Sequence edits in a minibinder against holo-[acyl-carrier-protein] synthase

Our target is holo-[acyl-carrier-protein] synthase from Gammaproteobacteria.

Here is its sequence: MIVGIGVDLCEIARIRDAIARHGESFAARILESKELDAYHALNPSAKPAFLAKRFAAKEAVAKALGTGIGRGFGFHDVAVDHDELGRPLVRLNPNSDALSEARQQRIHLSISDERAHAIAFCTIETSSTDARRDV

And here is the starting binder: SNSFSDQFEPKPQPGGAPPALLELSAKAVADLIKQYRRDNPGMSKKEFNRQVAVMLKIFKEQFKRVFNEKDFKEIFKLVAKRLQ

Folding the sequences together gives this model.
Amino acid sequence: MIVGIGVDLCEIARIRDAIARHGESFAARILESKELDAYHALNPSAKPAFLAKRFAAKEAVAKALGTGIGRGFGFHDVAVDHDELGRPLVRLNPNSDALSEARQQRIHLSISDERAHAIAFCTIETSSTDARRDV
Amino acid sequence: SNSFSDQFEPKPQPGGAPPALLELSAKAVADLIKQYRRDNPGMSKKEFNRQVAVMLKIFKEQFKRVFNEKDFKEIFKLVAKRLQ
Repeated sequence: MIVGIGVDLCEIARIRDAIARHGESFAARILESKELDAYHALNPSAKPAFLAKRFAAKEAVAKALGTGIGRGFGFHDVAVDHDELGRPLVRLNPNSDALSEARQQRIHLSISDERAHAIAFCTIETSSTDARRDV
Repeated sequence: SNSFSDQFEPKPQPGGAPPALLELSAKAVADLIKQYRRDNPGMSKKEFNRQVAVMLKIFKEQFKRVFNEKDFKEIFKLVAKRLQ
């Protein structure tokens, strides 16, 4: 059963402009340390789309959780990994007590881009084995 | 809903969204629906369609500042095509 939904759409050119203006500090504001390592391994032309996709993904996850990005839930509380098929996986901050329930839920994430935009779509659902179902 | 995030959202354009943005949006929706189907193989067709309708409703509510009604009709047509 779906219990949360979030979407976000990001204009890549504005991300590119922010990178040009602020450099590494902008990327580090959005990316968790493992993601930042991946970002730094990219050629410069690939960096804006990568960062735009991660920005959109983290915004979509935060919306699906019901918090949005802000005080109490930040960009570093969520990271994007990939499975062996290249599908995005959501990793939530293991050290945040506020996220303990969310770490037990199934979080689905779709991320895509084209020349000008990145989009992310997130759903959160309870597992089929959850014992509690309140109407 | 914070000013930092809002600076990267596309603004609405006269005459509707570009075709590439409509295709991108449809791909994102369709990919998530396909993953939802894969992860819920025992779900009845009726319940699955209800959950998909909820996904599409929220997508439309979230993006009404970006897409007009004609854009949404085209996006959902493209989603249906991708799911066949």

Every structure and outcome that follows is computed, and none is measured.

1. We begin with F8W+F63H, which on this prediction would make binding far weaker than in the starting design, our incumbent. The binder's Trp8 keeps the loop contacts of Phe8, including target Phe26 and Phe55. In binder helix 2, His63 holds on to target Val7 but loses Asp8, Leu9 and Ile119. We cannot divide the blame between the edits, and neither is kept.

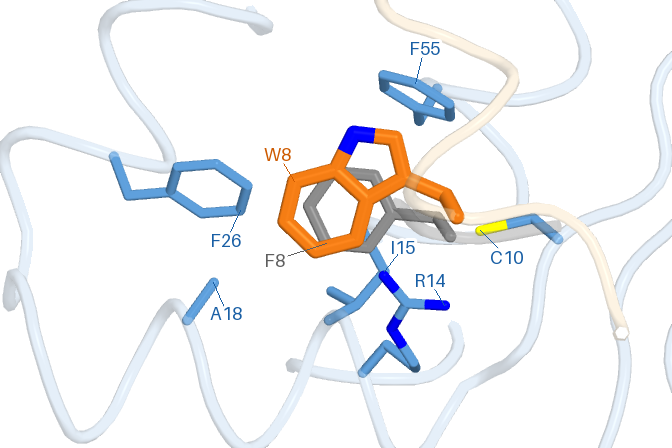
The F8W edit, with the old side chain gray, the new one orange, and target residues including Arg14, Phe26 and Phe55 blue. Dashes in these pictures mark polar contacts in a single prediction; the text follows the consensus of the predictions, so the two can differ.

2. Versus the incumbent, the Q51I mutant is probably about as good a binder. Gln51, in binder helix 2, only grazes target Ile2, whereas isoleucine rests against it. Two nonpolar side chains are a reasonable match, but this one seems to add little, so the incumbent stays.

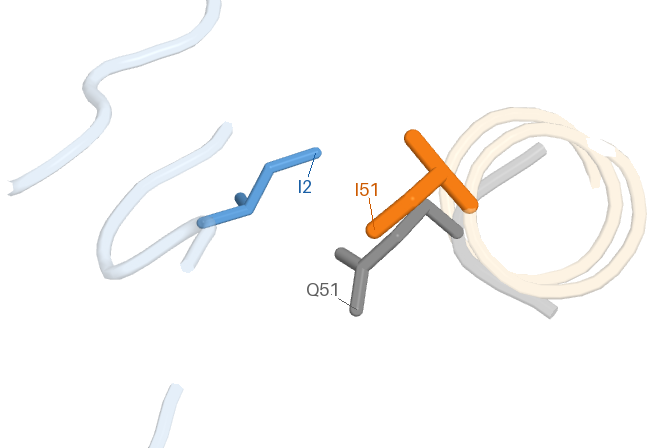
The Q51I edit beside target Ile2.

3. As far as predicted binding goes, E9L is roughly neutral. The binder's loop residue Glu9 hardly engages the target. Leucine lies against target Leu9, and its backbone hydrogen-bonds to target Arg14. The added contacts bring no clear advantage, and we keep glutamate.

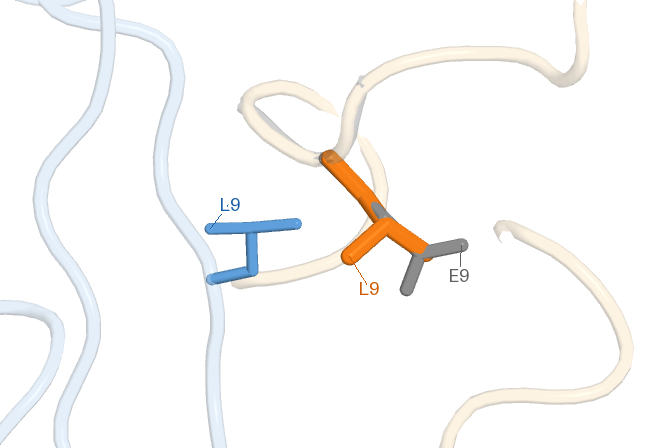
The E9L edit beside target Leu9.

4. In silico, the affinity of the P10A+F63K mutant falls far below the incumbent's. Before the edits, binder Pro10 meets target Leu9 and His117, while binder Phe63 covers target Val7, Asp8, Leu9 and Ile119. The mutant cannot be placed reliably on the target, so we have no new contacts to interpret. We drop the pair.

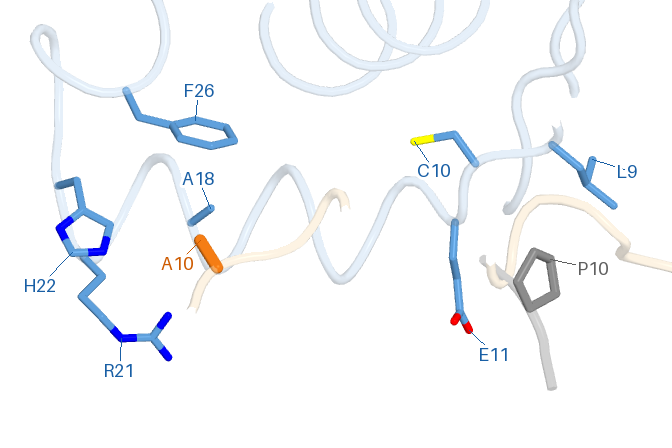
The P10A edit, with the mutant laid onto the incumbent's pose, and target residues including Leu9, Cys10 and Glu11.

5. Carrying L24Y, the binder is impaired in predicted binding. Leu24, in binder helix 1, nestles among target Ser112, Asp113, Glu114, His117, Ala118 and Ile119. Tyrosine retains only Asp113 and Glu114, which suggests that its long, flat ring fits this spot poorly. Leucine stays.

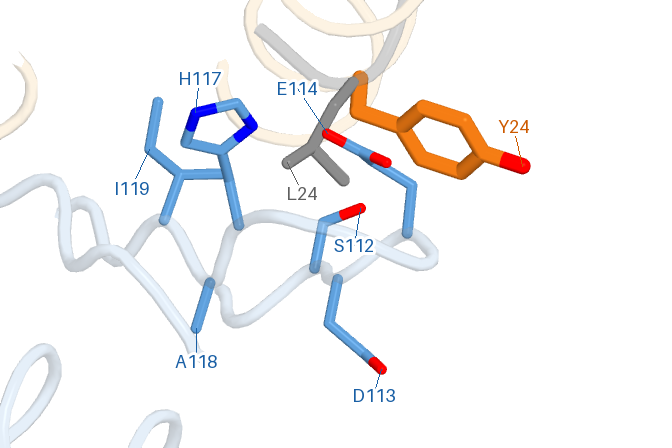
The L24Y edit with target Ser112 to Glu114 and His117 to Ile119.

6. In our computational screen, Q7I+Y36Q is predicted to strengthen binding. Binder position 7 hydrogen-bonds to target Arg14 through its backbone with either side chain. In binder helix 1, Tyr36 leans on target Ile2 and Glu125, while its replacement hydrogen-bonds to Thr123 and Glu125. Next door, binder Gln35 gains a bond to the backbone of target Leu109. Better polar pairing may be the reason, although neither edit is tested alone. This mutant becomes the incumbent.

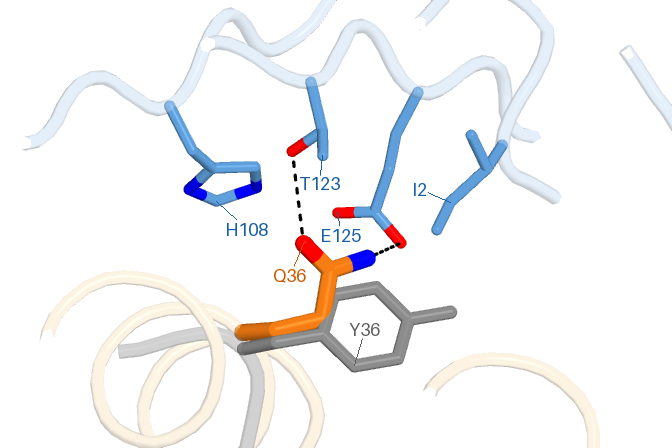
The Y36Q edit with target Ile2, His108, Thr123 and Glu125.

7. Against that new incumbent, F4L+S5G probably binds about equally well. In the binder's loop, Leu4 still reaches target Phe26 and Phe75 but gives up Phe4's contacts with Arg29, Ile30 and Phe55. Gly5 loses the serine's hydrogen bond to target Glu59. This end of the loop appears forgiving, but the edits are not carried forward.

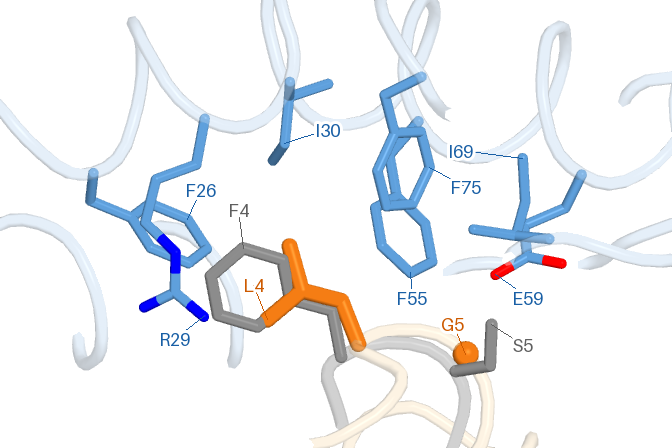
The F4L+S5G edits with target residues including Phe26, Phe55, Glu59 and Phe75.

8. For modelled binding, L32V is close to neutral. Leu32, in binder helix 1, lies across the target's strands at His108, Leu109, Ser110, Phe121, Cys122 and Thr123. Valine keeps all of these except Cys122, so a shorter nonpolar side chain seems adequate. The incumbent is unchanged.

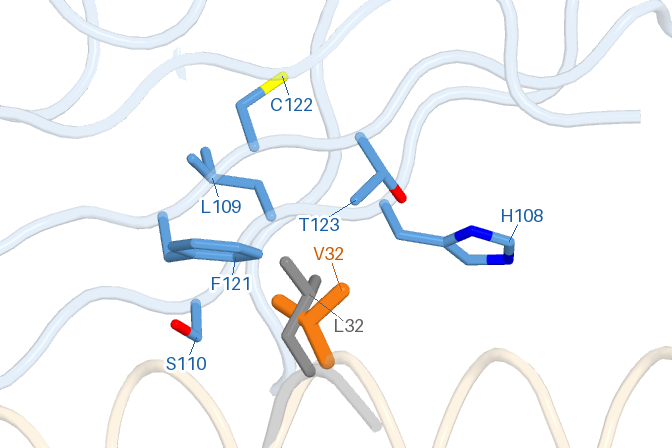
The L32V edit with target His108 to Ser110 and Phe121 to Thr123.

9. As for A28R, the computed effect on binding is severely detrimental. Ala28, in binder helix 1, sits against target Ile119 and makes a backbone hydrogen bond to Ser110. The mutant yields no trustworthy bound arrangement. We can only infer that a long, charged side chain lacks room where the helix comes so close, and we retain alanine.

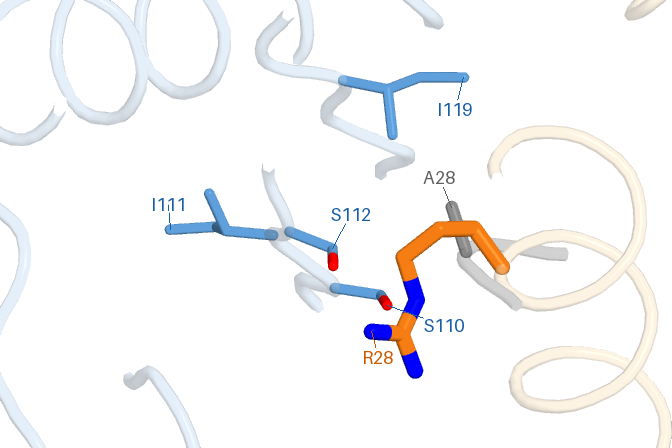
The A28R edit with target Ser110, Ile111, Ser112 and Ile119.

10. With D6G+D39L, computed affinity declines sharply relative to the incumbent. Binder Asp6 merely brushes target Arg14, and glycine has no lasting contact. At the end of binder helix 1, Leu39 still touches target His108 but loses Asp39's hydrogen bond to it, along with a backbone bond to Arg106. Those losses are a plausible cause, though glycine may also loosen the loop. Both edits are discarded.

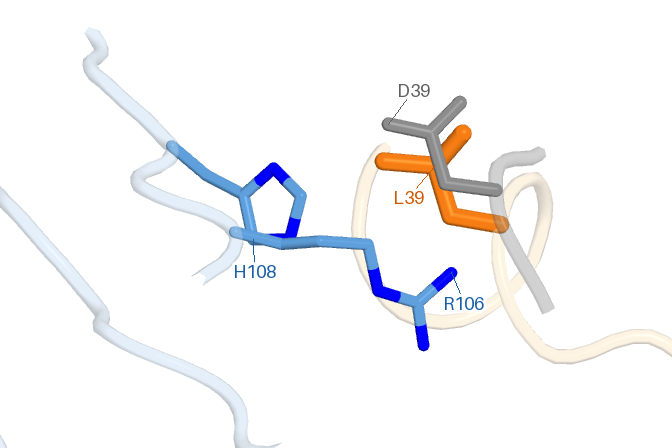
The D39L edit with target Arg106 and His108.

11. Carrying F4V, the binder is essentially unchanged in predicted binding. Valine loses target Arg29 and Ile30 but still meets the aromatic cluster of Phe26, Phe55 and Phe75. As in mutant 7, a smaller hydrophobic residue seems to serve. The incumbent keeps Phe4.

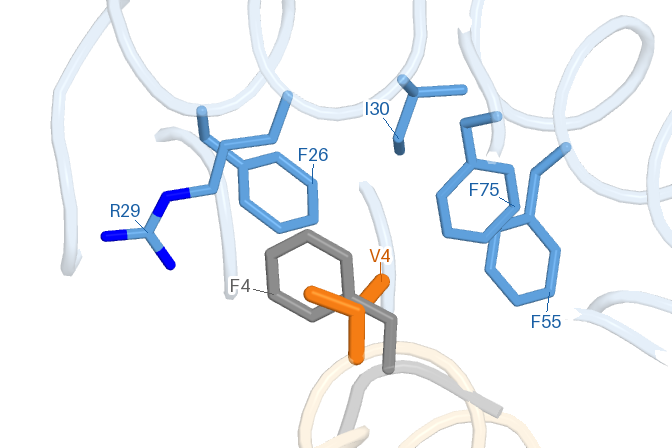
The F4V edit with target Phe26, Arg29, Ile30, Phe55 and Phe75.

12. Our screen predicts that Q35D leaves binding much the same. Gln35, in binder helix 1, hydrogen-bonds to target His108 and the backbone of Leu109, and the shorter aspartate scarcely reaches either. Binder Arg38 gains contact with target Arg87, which might compensate. The edit is not adopted.

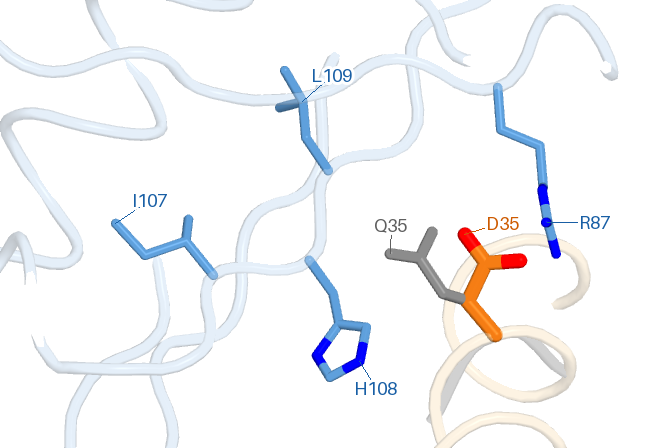
The Q35D edit with target Arg87, Ile107, His108 and Leu109.

13. On this prediction, K27I would make little difference to binding. Lys27, in binder helix 1, hydrogen-bonds to target Ser112, which an isoleucine side chain cannot do. Meanwhile binder Asp31 picks up a bond to target Ser110, perhaps offsetting the loss. We stay with lysine.

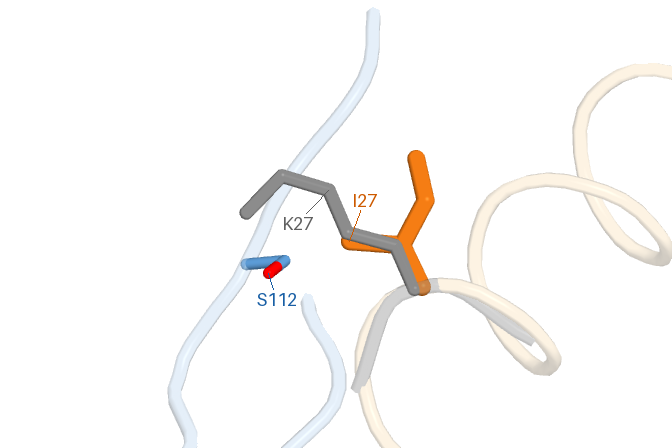
The K27I edit beside target Ser112.

14. Versus the incumbent, the Q62H mutant is probably the weaker binder. Gln62, in binder helix 2, hydrogen-bonds to the backbone of target Ile5 and Val7. Histidine touches target Val7 and Lys63 but makes neither bond. A flexible amide seems better matched to this strand's backbone than a rigid ring, so glutamine remains.

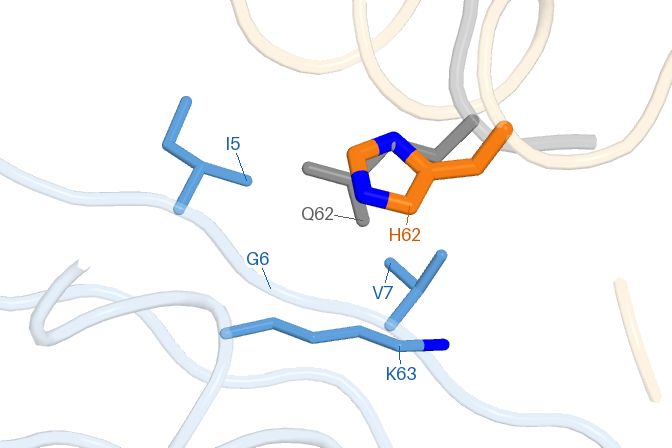
The Q62H edit with target Ile5, Gly6, Val7 and Lys63.

15. As far as predicted binding goes, F63K on its own is beneficial. The binder's new lysine keeps target Val7, loses Asp8, Leu9 and Ile119, and sits near the like charge of the target's own Lys63. Those contacts do not explain the gain. Elsewhere, binder Phe8 gains contact with target Cys10 and a backbone bond with Glu11, and binder Ser5 gains a backbone bond to target Glu59, so the loop may seat better. This mutant becomes the incumbent. It also casts suspicion on P10A in mutant 4, although the background there differs.

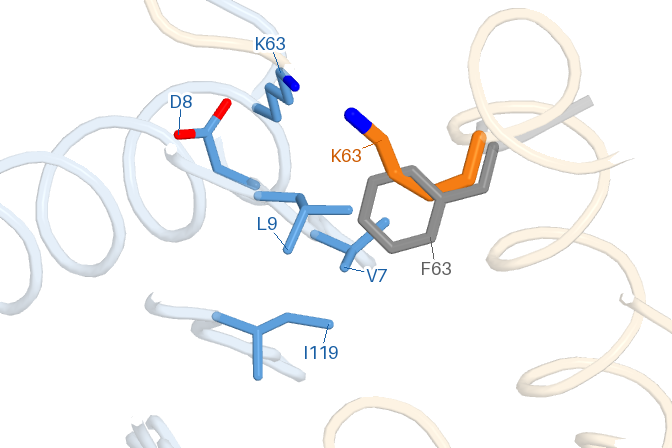
The binder's F63K edit with target Val7, Asp8, Leu9, Lys63 and Ile119.

16. In silico, the P10F mutant's affinity drops steeply from the incumbent's. Phenylalanine touches target Leu9, Glu11 and His117, just as proline does. However, binder Ser5 loses its backbone bond to target Glu59, and binder Phe67 leaves target Leu9. Proline restricts the backbone, so its value may lie in shaping the loop, which would also fit mutant 4. We keep it.

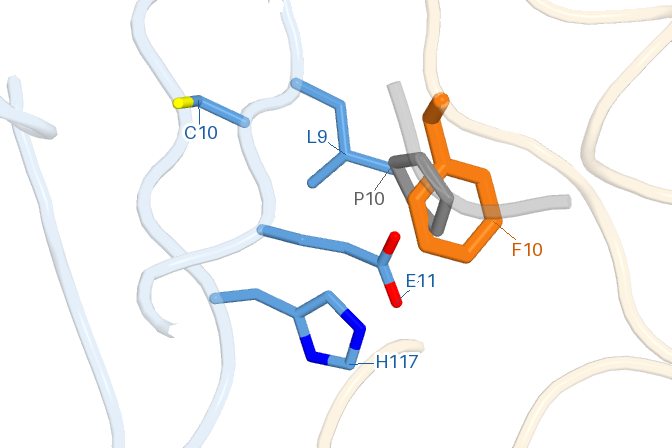
The P10F edit with target Leu9, Cys10, Glu11 and His117.

17. Carrying L32N+Q36Y, the binder is expected to bind about as well as the incumbent. Asn32 covers less of the target than leucine but hydrogen-bonds to Thr123 and the backbone of His108 and Phe121. The binder's restored Tyr36 trades glutamine's bonds to target His108 and Thr123 for contact with Ile2 and Glu125. Hydrogen bonding may simply have shifted one turn along helix 1. The incumbent stands.

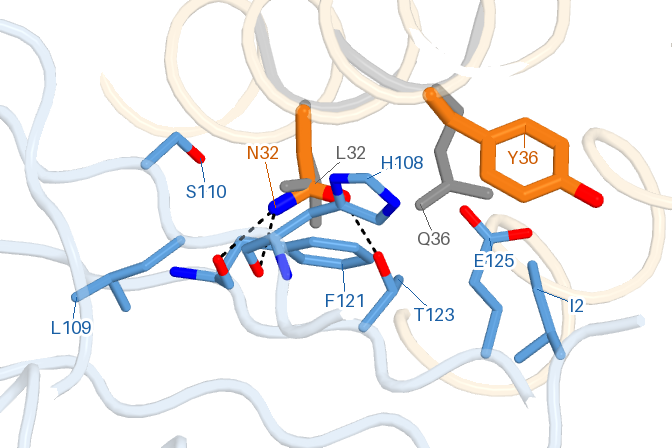
The L32N+Q36Y edits with target residues including Ile2, His108, Phe121, Thr123 and Glu125.

18. In our screen, F4R+F8Y is predicted to weaken binding greatly. Binder Arg4 loses the phenylalanine's contact with target Phe55 and only skims Glu59. Binder Tyr8 keeps the backbone bond with target Glu11 but loses Ala18 and Phe26. A charge and a hydroxyl may both be unwelcome on this largely nonpolar patch, though we cannot separate their effects. Neither is kept.

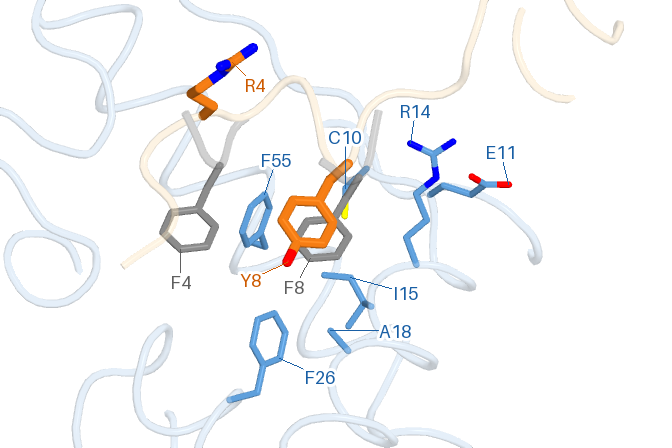
The F4R+F8Y edits with target residues including Glu11, Ala18, Phe26 and Phe55.

The best design overall is mutant 15, which carries Q7I+Y36Q+F63K and is predicted to bind far better than the start, with a confidently modelled interface.

Here is its sequence: SNSFSDIFEPKPQPGGAPPALLELSAKAVADLIKQQRRDNPGMSKKEFNRQVAVMLKIFKEQKKRVFNEKDFKEIFKLVAKRLQ

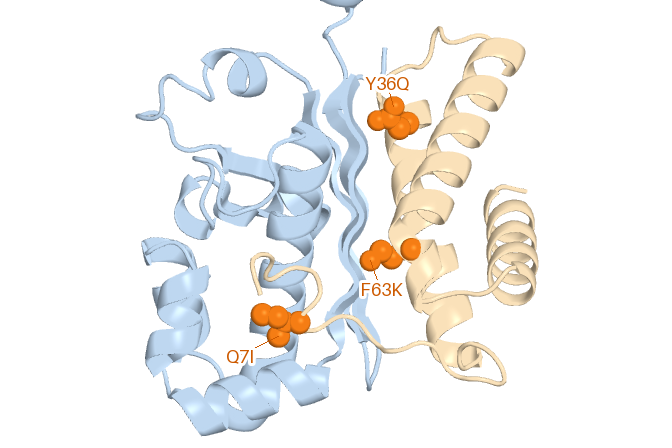
The whole final complex, with the target pale blue, the binder pale orange, and side chains that differ from the start as orange spheres.

So what does this target want? In the binder's opening loop, the predictions favor Phe8 against target Ile15, Ala18, Phe26 and Phe55, and Pro10 beside target Leu9 and His117. Every mutant that alters either does much worse, though Phe8 is never edited alone. Binder position 4 accepts smaller hydrophobic side chains.

Along binder helix 1, they favor leucine at 24, a small residue at 28, and probably a hydrogen-bonding aspartate at 39, facing target Arg106 and His108. Binder Gln36 is favored together with Ile7, while positions 27, 32 and 35 allow some latitude. In binder helix 2, they favor glutamine at 62 to bond with the target's backbone, and lysine over phenylalanine at 63, for reasons that remain unclear.

The predictions argue against aromatic rings at binder positions 10, 24 and 62, and against arginine at 28. Less certainly, they discourage enlarging Phe8, putting a charge at 4 or making 39 nonpolar. Extra hydrophobic contact at 9 or 51 brings no clear predicted gain.